# Tuning a nanobody against a DUF3489 domain-containing protein

The starting design is a nanobody that rests all three CDR loops against a DUF3489 domain-containing protein from Pseudomonadota.

Target sequence: ASPNRETKHDKVLAMLRSKQGATIAAMMKTTGWQQHSVRGFLTGVVRKRLKLDLTSEKPGKDRIYRIKVTRPLAAKT

Starting nanobody: QVQLVESGGGLVQAGGSLRLSCAASGFTFPILAMRWYRQAPGKEREWVAAITWSGGFPYYADSVKGRFTISRDNAKNTVYLQMNSLKPEDTAVYYCNVIVVRDGGGLDDYWGQGTQVTVSA

Folding the sequences together gives this model.
């Protein structure tokens, strides 16, 4: 069977898991989505449907969003 | 046609273990995540665990952390729930759920029929 294709939604999740996190502008650039669609995904999908621990902070000009990840248990020895 | 096939439920004594499986087939759209929910008689359906499809990152409800482990096999489009240290309060019908990304970016949910898990004292 063919492997599942990476989507724009998957790319946003990867950005949110990274140490740097993601700004709204960066997520818009990566996906081509309008701001409201990015914000809707963060609130409606990431936080509400997937139950991920979405946080944000504003260390400078731009707000940076992140999700806290549980380390994959079986992936490494 | 989209199908979710759940298996692995049954009767087990408290302290025991079960492994649930859910295989997804017939999808024309990419999978974003697969989730487990459960519903005990007279109660609302309750989220248990989720795993993102890309990257395979697991997430758990507090009530099951440390006892349950969600995992996946991308090649088979299958998610697993390893349930250890089972308690009578884990008794429920367990439902598999998949979230897919439609054309245009919208999301759809699909649900399995459920598999009964019964934990006796």
């Amino acid at each position: 069977a063919s492997p599942n294709r990476e989507t724009k939604h998957d790319k946003v999740l990867a950005m949110l898991r990274s140490k740097q996190g993601a700004t709204i502008a960066a997520m818009m650039k990566t996906t081509g989505w309008q701001q409201h669609s990015v914000r809707g995904f963060l609130t409606g999908v990431v936080r509400k449907r997937l139950k991920l621990d979405l946080t944000s902070e504003k260390p400078g000009k731009d707000r940076i969003y992140r999700i806290k990840v549980t380390r994959p248990l079986a992936a490494k020895t | 046609q989209v199908q979710l096939v759940e298996s692995g439920g049954g009767l087990v004594q408290a302290g025991g273990s079960l492994r649930l499986s859910c295989a997804a087939s017939g999808f024309t759209f990419p999978i974003l995540a697969m989730r487990w929910y459960r519903q005990a008689p007279g109660k609302e359906r309750e989220w248990v665990a989720a795993i993102t499809w890309s990257g395979g990152f697991p997430y758990y409800a507090d009530s099951v952390k440390g006892r349950f482990t969600i995992s996946r096999d991308n090649a088979k489009n299958t998610v697993y729930l390893q349930m250890n240290s089972l308690k009578p309060e884990d008794t429920a019908v367990y439902y598999c759920n998949v979230i897919v990304v439609r054309d245009g970016g919208g999301l759809d949910d699909y649900w399995g029929q459920g598999t009964q898990v019964t934990v006796s004292a």

Nothing here is measured in a lab: structures and outcomes alike are computed predictions. Numbering runs sequentially along each chain, not by an antibody scheme.

In CDR1, P30 touches target T7, and R35 hydrogen-bonds to the backbone of target R49. In CDR2, S54 meets target D10, F57 lies against target R17, V69 and P72, and Y59 covers target L52. CDR3 reaches target T7, H9 and V45, and its D109 forms a salt bridge with target R49. Framework W47 leans on target K51.

Each candidate carries mutations in the nanobody and is compared with the incumbent, the best design so far.

## A33F/T52D/P58L

With A33F/T52D/P58L, the modelled interface deteriorates. P58 had hydrogen-bonded through its backbone to target T70, while A33 and T52 only grazed the target. The candidate has no reliable placement, so contacts cannot single out a cause. The starting design stays.

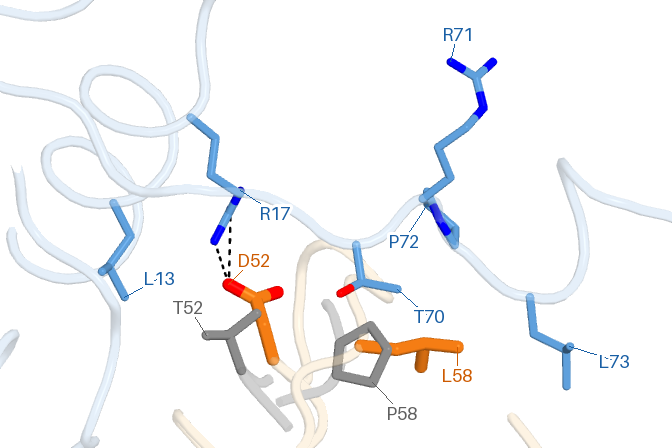
P58L and T52D near target L13, R17 and T70, with old side chains gray, new ones orange and target residues blue. Here and below, any dashes link polar atoms that lie close in one sampled model; the description keeps to bonds found in a majority of the models.

## Y59D/G105V

Computed binding drops sharply for Y59D/G105V, and the predicted arrangement becomes uncertain. Aspartate replaces the ring covering target L52, and valine restricts a glycine whose backbone bonded to target H9. Either could be costly.

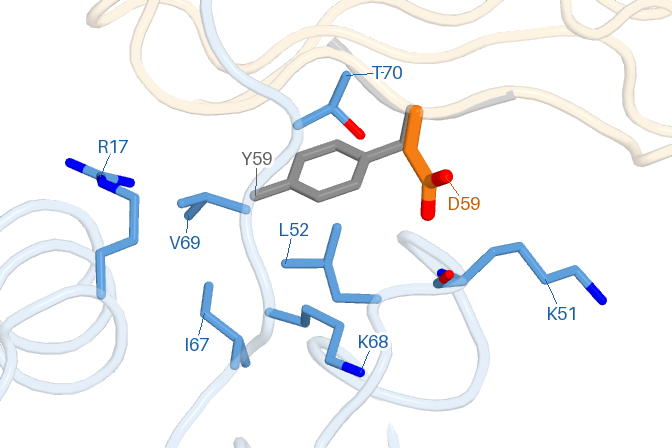
Y59D, overlaid on the earlier pose, near target K51 and L52.

## L32R/S54L/G105P

L32R/S54L/G105P makes the modelled interface deteriorate badly, leaving no dependable pose. Arginine puts charge where L32 brushed target L13 and V45, and leucine replaces the serine beside target D10. Proline lacks a backbone NH, which might disturb the bond from position 105 to target H9.

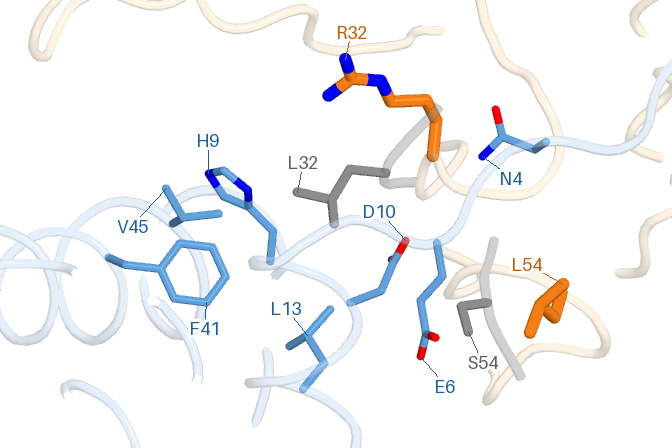
L32R and S54L, overlaid on the earlier pose, near target D10, L13 and V45.

## F57E/Y59E

Under F57E/Y59E, computed binding falls steeply. Two rings that covered a largely nonpolar patch, including target L52 and V69, become acids. Burying charge there is plausibly unfavorable, though the complex is too uncertain to show it.

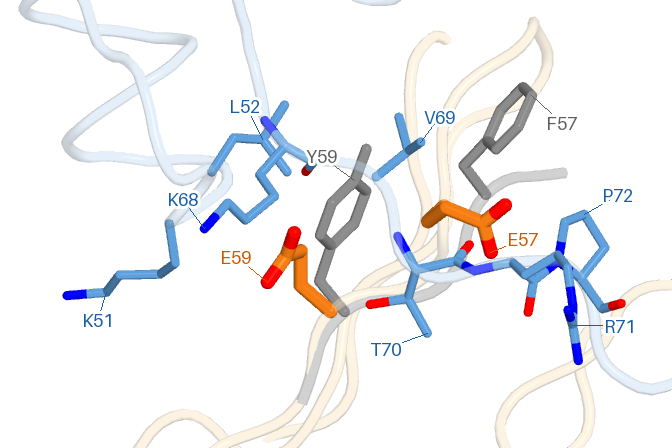
F57E and Y59E, overlaid on the earlier pose, near target L52 and V69.

## S54R

The modelled interface improves greatly with S54R. Serine touched only target D10; arginine keeps that contact, reaches target E6 and hydrogen-bonds to the backbone of target N4. A long, positive side chain appears to suit this acidic corner. Elsewhere, I31 gains target P3, F57 gains target L52, and Y59 bonds to the backbone of target L50. This candidate becomes the incumbent.

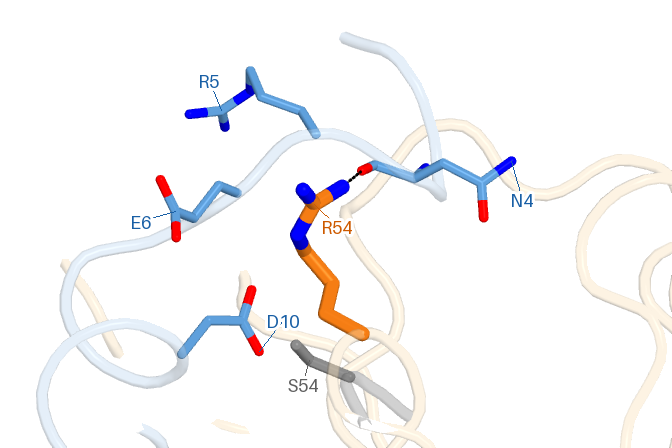
S54R beside target N4, E6 and D10.

## F57Y/L107D

F57Y/L107D sends computed binding far down. D107 forms a salt bridge with target R49 but gives up leucine's contact with target V45. Y57 keeps target R17 and reaches P72, yet leaves L52 and V69, while binder Y59 loses target L50. The new charge pair seemingly cannot repay the lost packing.

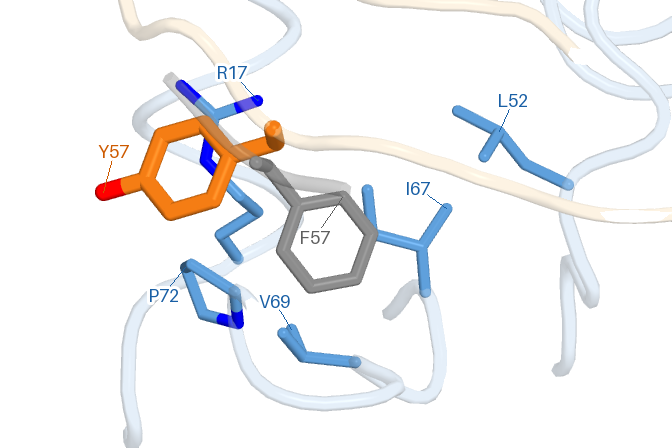
F57Y among target R17, L52, V69 and P72.

## F27L/R54K/D109W

The modelled interface deteriorates markedly with F27L/R54K/D109W. L27 sits closer against target P3, but K54, though still touching target E6 and D10, lacks arginine's bond to N4. W109 trades the salt bridge with target R49 for simple packing. Both polar losses may matter, as may F57 leaving target L52 and V69.

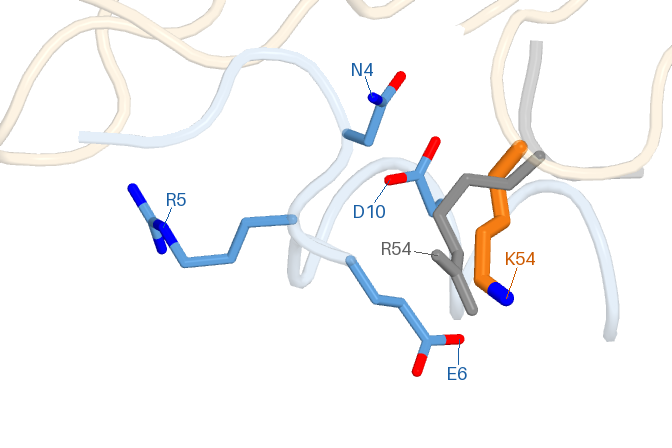
R54K beside target N4, E6 and D10.

## P30Y/F57D

For P30Y/F57D, computed binding goes down a long way. Y30 adds target S2 and P3 and a hydrogen bond to R5. D57 forms a salt bridge with target R17 but abandons L52 and V69, and binder Y59 loses target L50. Again, polar gains seem not to offset lost hydrophobic contact.

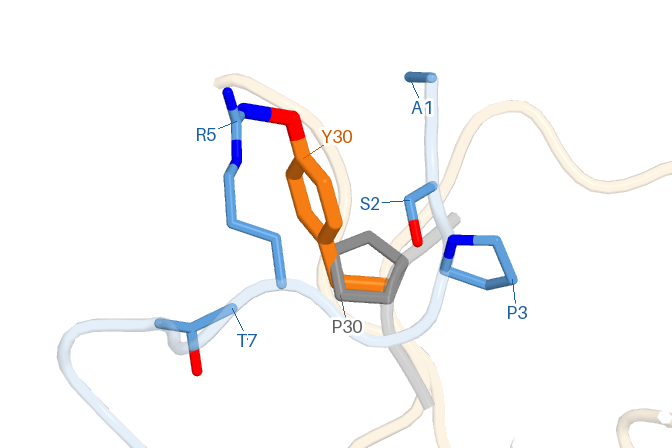
P30Y alongside target S2, P3, R5 and T7.

## R54S/G105T/D109E

R54S/G105T/D109E brings a large deterioration of the modelled interface, with no trustworthy pose. Serine undoes the helpful arginine at target N4 and E6, which probably explains part of it. The other mutations alter residues bonded to target H9 and R49, with unknown separate effects.

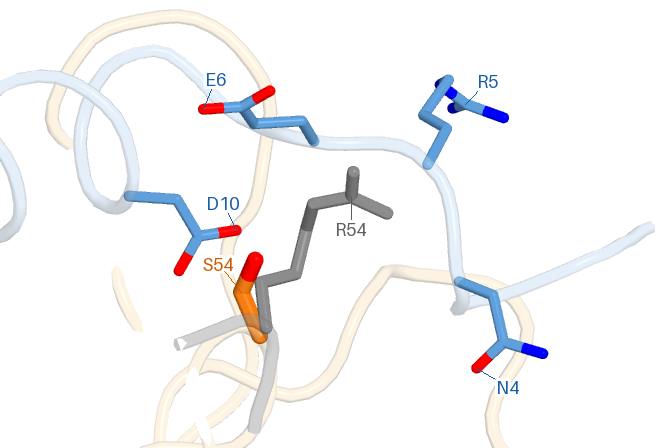
R54S near target N4, E6 and D10.

## V101P

Computed binding goes down with V101P. Proline touches target T7 and H9 just as valine did, but the nanobody shifts. W53 gains target N4 and G106 bonds to target H9, while F57 loses target L52 and Y59 loses target L50. Proline's rigid backbone may reshape CDR3 at CDR2's expense.

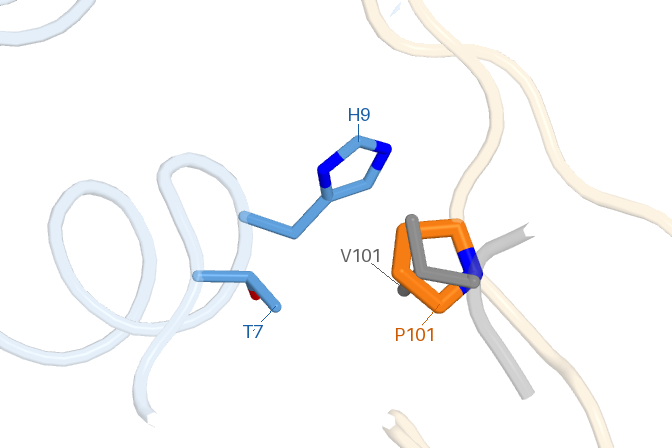
V101P against target T7 and H9.

## I31Y/Y59F/I99E

With I31Y/Y59F/I99E, the modelled interface deteriorates severely and the placement is unresolved. Tyrosine adds bulk where I31 met target P3, F59 lacks the hydroxyl that could bond to target L50, and E99 brings charge near target R49 and L50. Their effects cannot be separated.

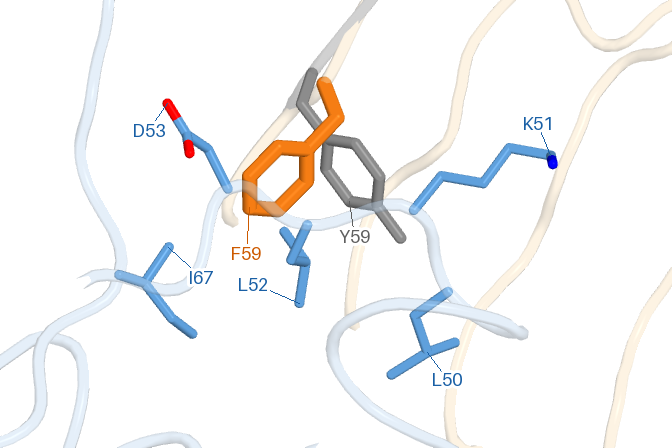
Y59F, overlaid on the earlier pose, near target L50, K51 and L52.

## F57D/I99V/L107F

F57D/I99V/L107F lowers computed binding. V99 settles against target R49, and F107 adds target G44 to leucine's V45 and R49. D57 again pairs with target R17 while losing L52 and V69. The pose moves, breaking the bonds from Y59 to target L50 and from G105 to target H9. These losses apparently outweigh the gains, and the S54R design remains the incumbent.

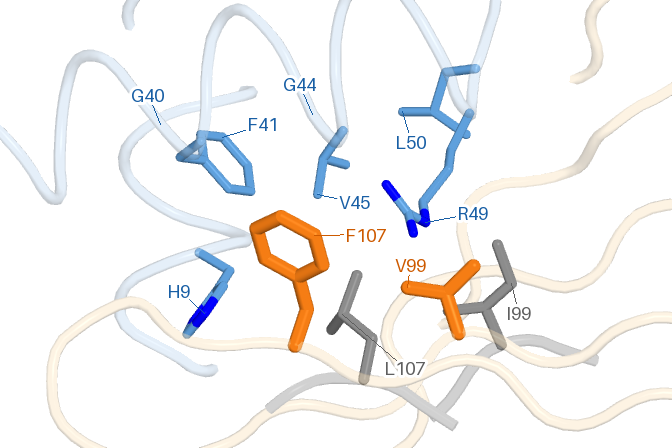
L107F and I99V near target G44, V45 and R49.

## T52W/Y59V/L107V

The modelled interface improves with T52W/Y59V/L107V. T52 only skimmed target L13, whereas W52 spreads across target D10, L13, A14 and R17 and hydrogen-bonds to D10. V59 keeps target K51 and L52 but loses L50, and V107 retains target V45 and R49. G105 releases target H9, while the backbones of R102 and G104 bond to target H9 and S37, respectively.

Tryptophan's broad ring on the helix is the likeliest benefit, though it is not tested alone. All three mutations join the incumbent.

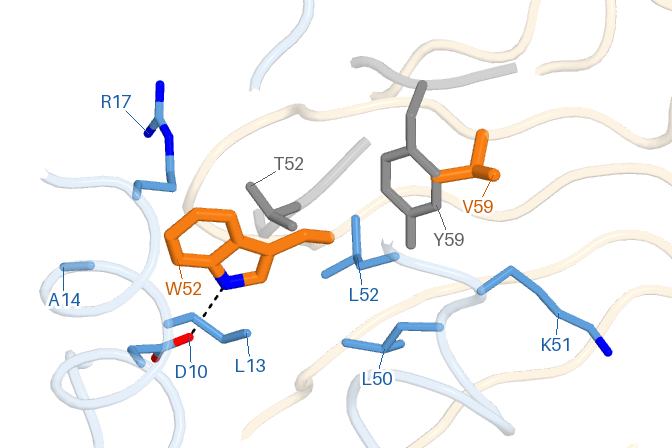
T52W and Y59V with target D10, L13, A14, R17 and L52.

## F57M/G106M

F57M/G106M raises computed binding. Where F57 touched target R17 and V69, flexible M57 touches R17, L52 and I67, perhaps fitting this hydrophobic patch more closely. M106 keeps glycine's backbone bond to target H9, and framework N74 loses a bond to target N4. Neither mutation is isolated, and both carry forward.

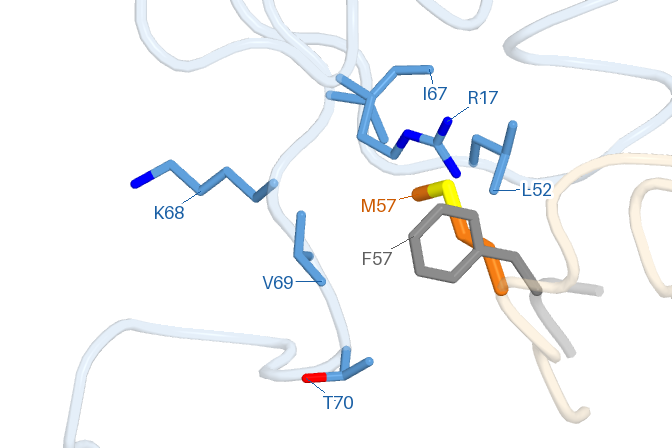
F57M among target R17, L52, I67 and V69.

## I31L/M106L

Computed binding declines with I31L/M106L. I31 both touched target P3 and bonded to it backbone to backbone, while L31 makes no lasting contact. L106 preserves the bond to target H9, so suspicion falls on position 31, where branching may matter.

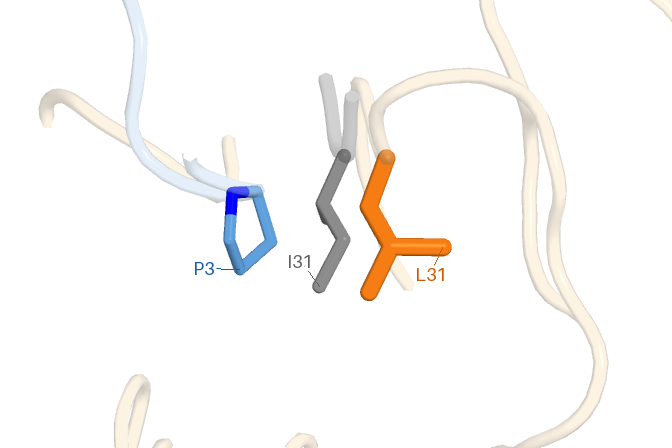
I31L near target P3.

## P30S/R102L

P30S/R102L causes the modelled interface to deteriorate heavily. S30 bonds to the backbone of target R5 but loses proline's packing against P3, R5 and T7. Both L102 and M106 lose their backbone bonds to target H9. New contacts with target P3 (from F29 and N77) and H9 (from V107) apparently do not compensate.

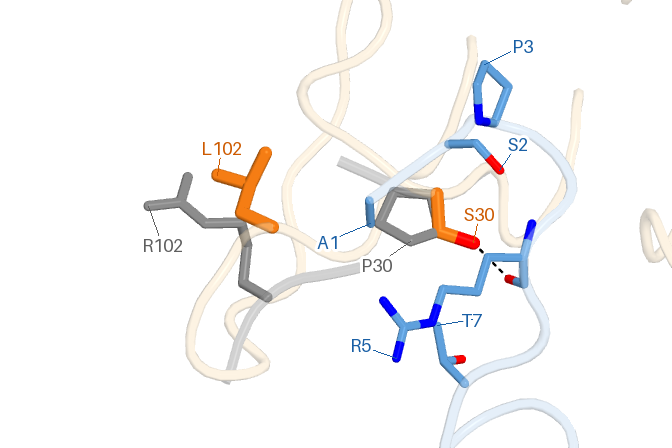
P30S near target P3, R5 and T7.

## V101L/V107L

Computed binding plunges for V101L/V107L, and no clear pose emerges. The valines had touched target T7 and H9, and V45 and R49, respectively. Earlier incumbents tolerated L107, so crowding at 101 is the likelier cause, though unproven.

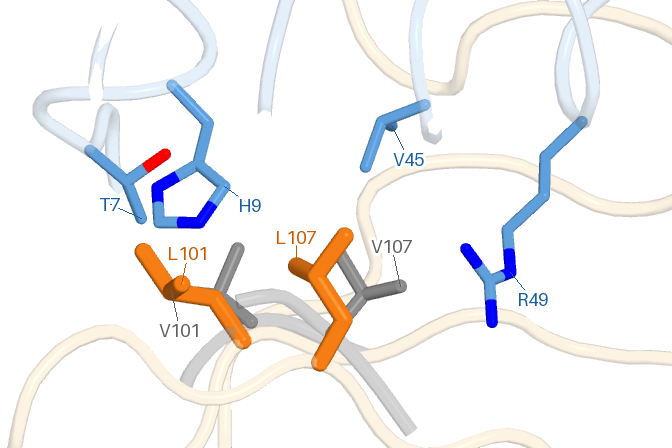
V101L and V107L, overlaid on the earlier pose, near target T7, H9, V45 and R49.

## M57G/V59M/R102S

With M57G/V59M/R102S, the modelled interface deteriorates sharply and the pose is in doubt. Glycine removes the side chain that met target R17, L52 and I67, a plausible cost. The roles of M59, replacing a light contact near target L52, and S102, at the bond to target H9, are unclear. The incumbent stays.

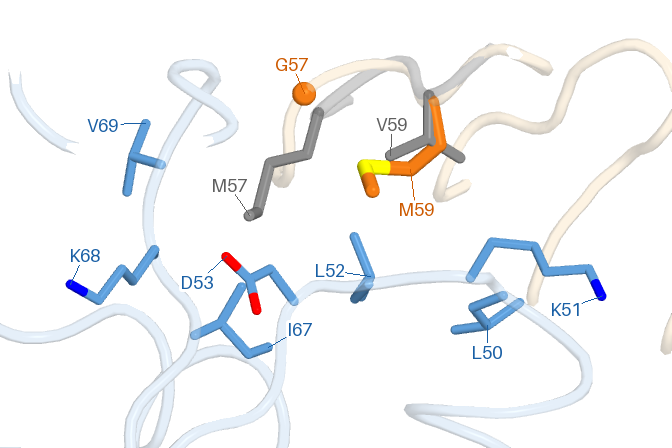
M57G and V59M, overlaid on the earlier pose, near target L52 and I67.

## What this target wants

The best design carries T52W/S54R/F57M/Y59V/G106M/L107V. Its interface is confidently predicted, and its computed binding is far above that of the start.

Final nanobody: QVQLVESGGGLVQAGGSLRLSCAASGFTFPILAMRWYRQAPGKEREWVAAIWWRGGMPVYADSVKGRFTISRDNAKNTVYLQMNSLKPEDTAVYYCNVIVVRDGGMVDDYWGQGTQVTVSA

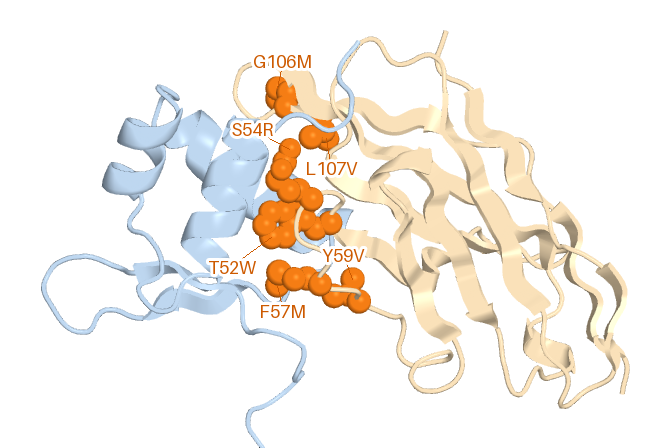
The final complex, with the target pale blue, the binder pale orange and side chains changed from the start as orange spheres.

The predictions favor arginine at binder position 54, facing target N4, E6 and D10; this is the one gain traced to a single mutation. They also favor tryptophan at 52 across the target's D10–R17 helix face, methionine at 57 against target L52 and I67, and a nonpolar residue at 107 against target V45 and R49, though these were tested only in combination.

The modelled interface also rests on P30 and I31 at target P3, V101 at target T7 and H9, and backbone bonds from 102 and 106 to target H9. R35 and W47 hold target R49 and K51.

The predictions argue against proline at 101 and against acids at 57, 59 or 107, even where a salt bridge forms. Every candidate replacing G105 or V101 also fares worse, so both are best kept.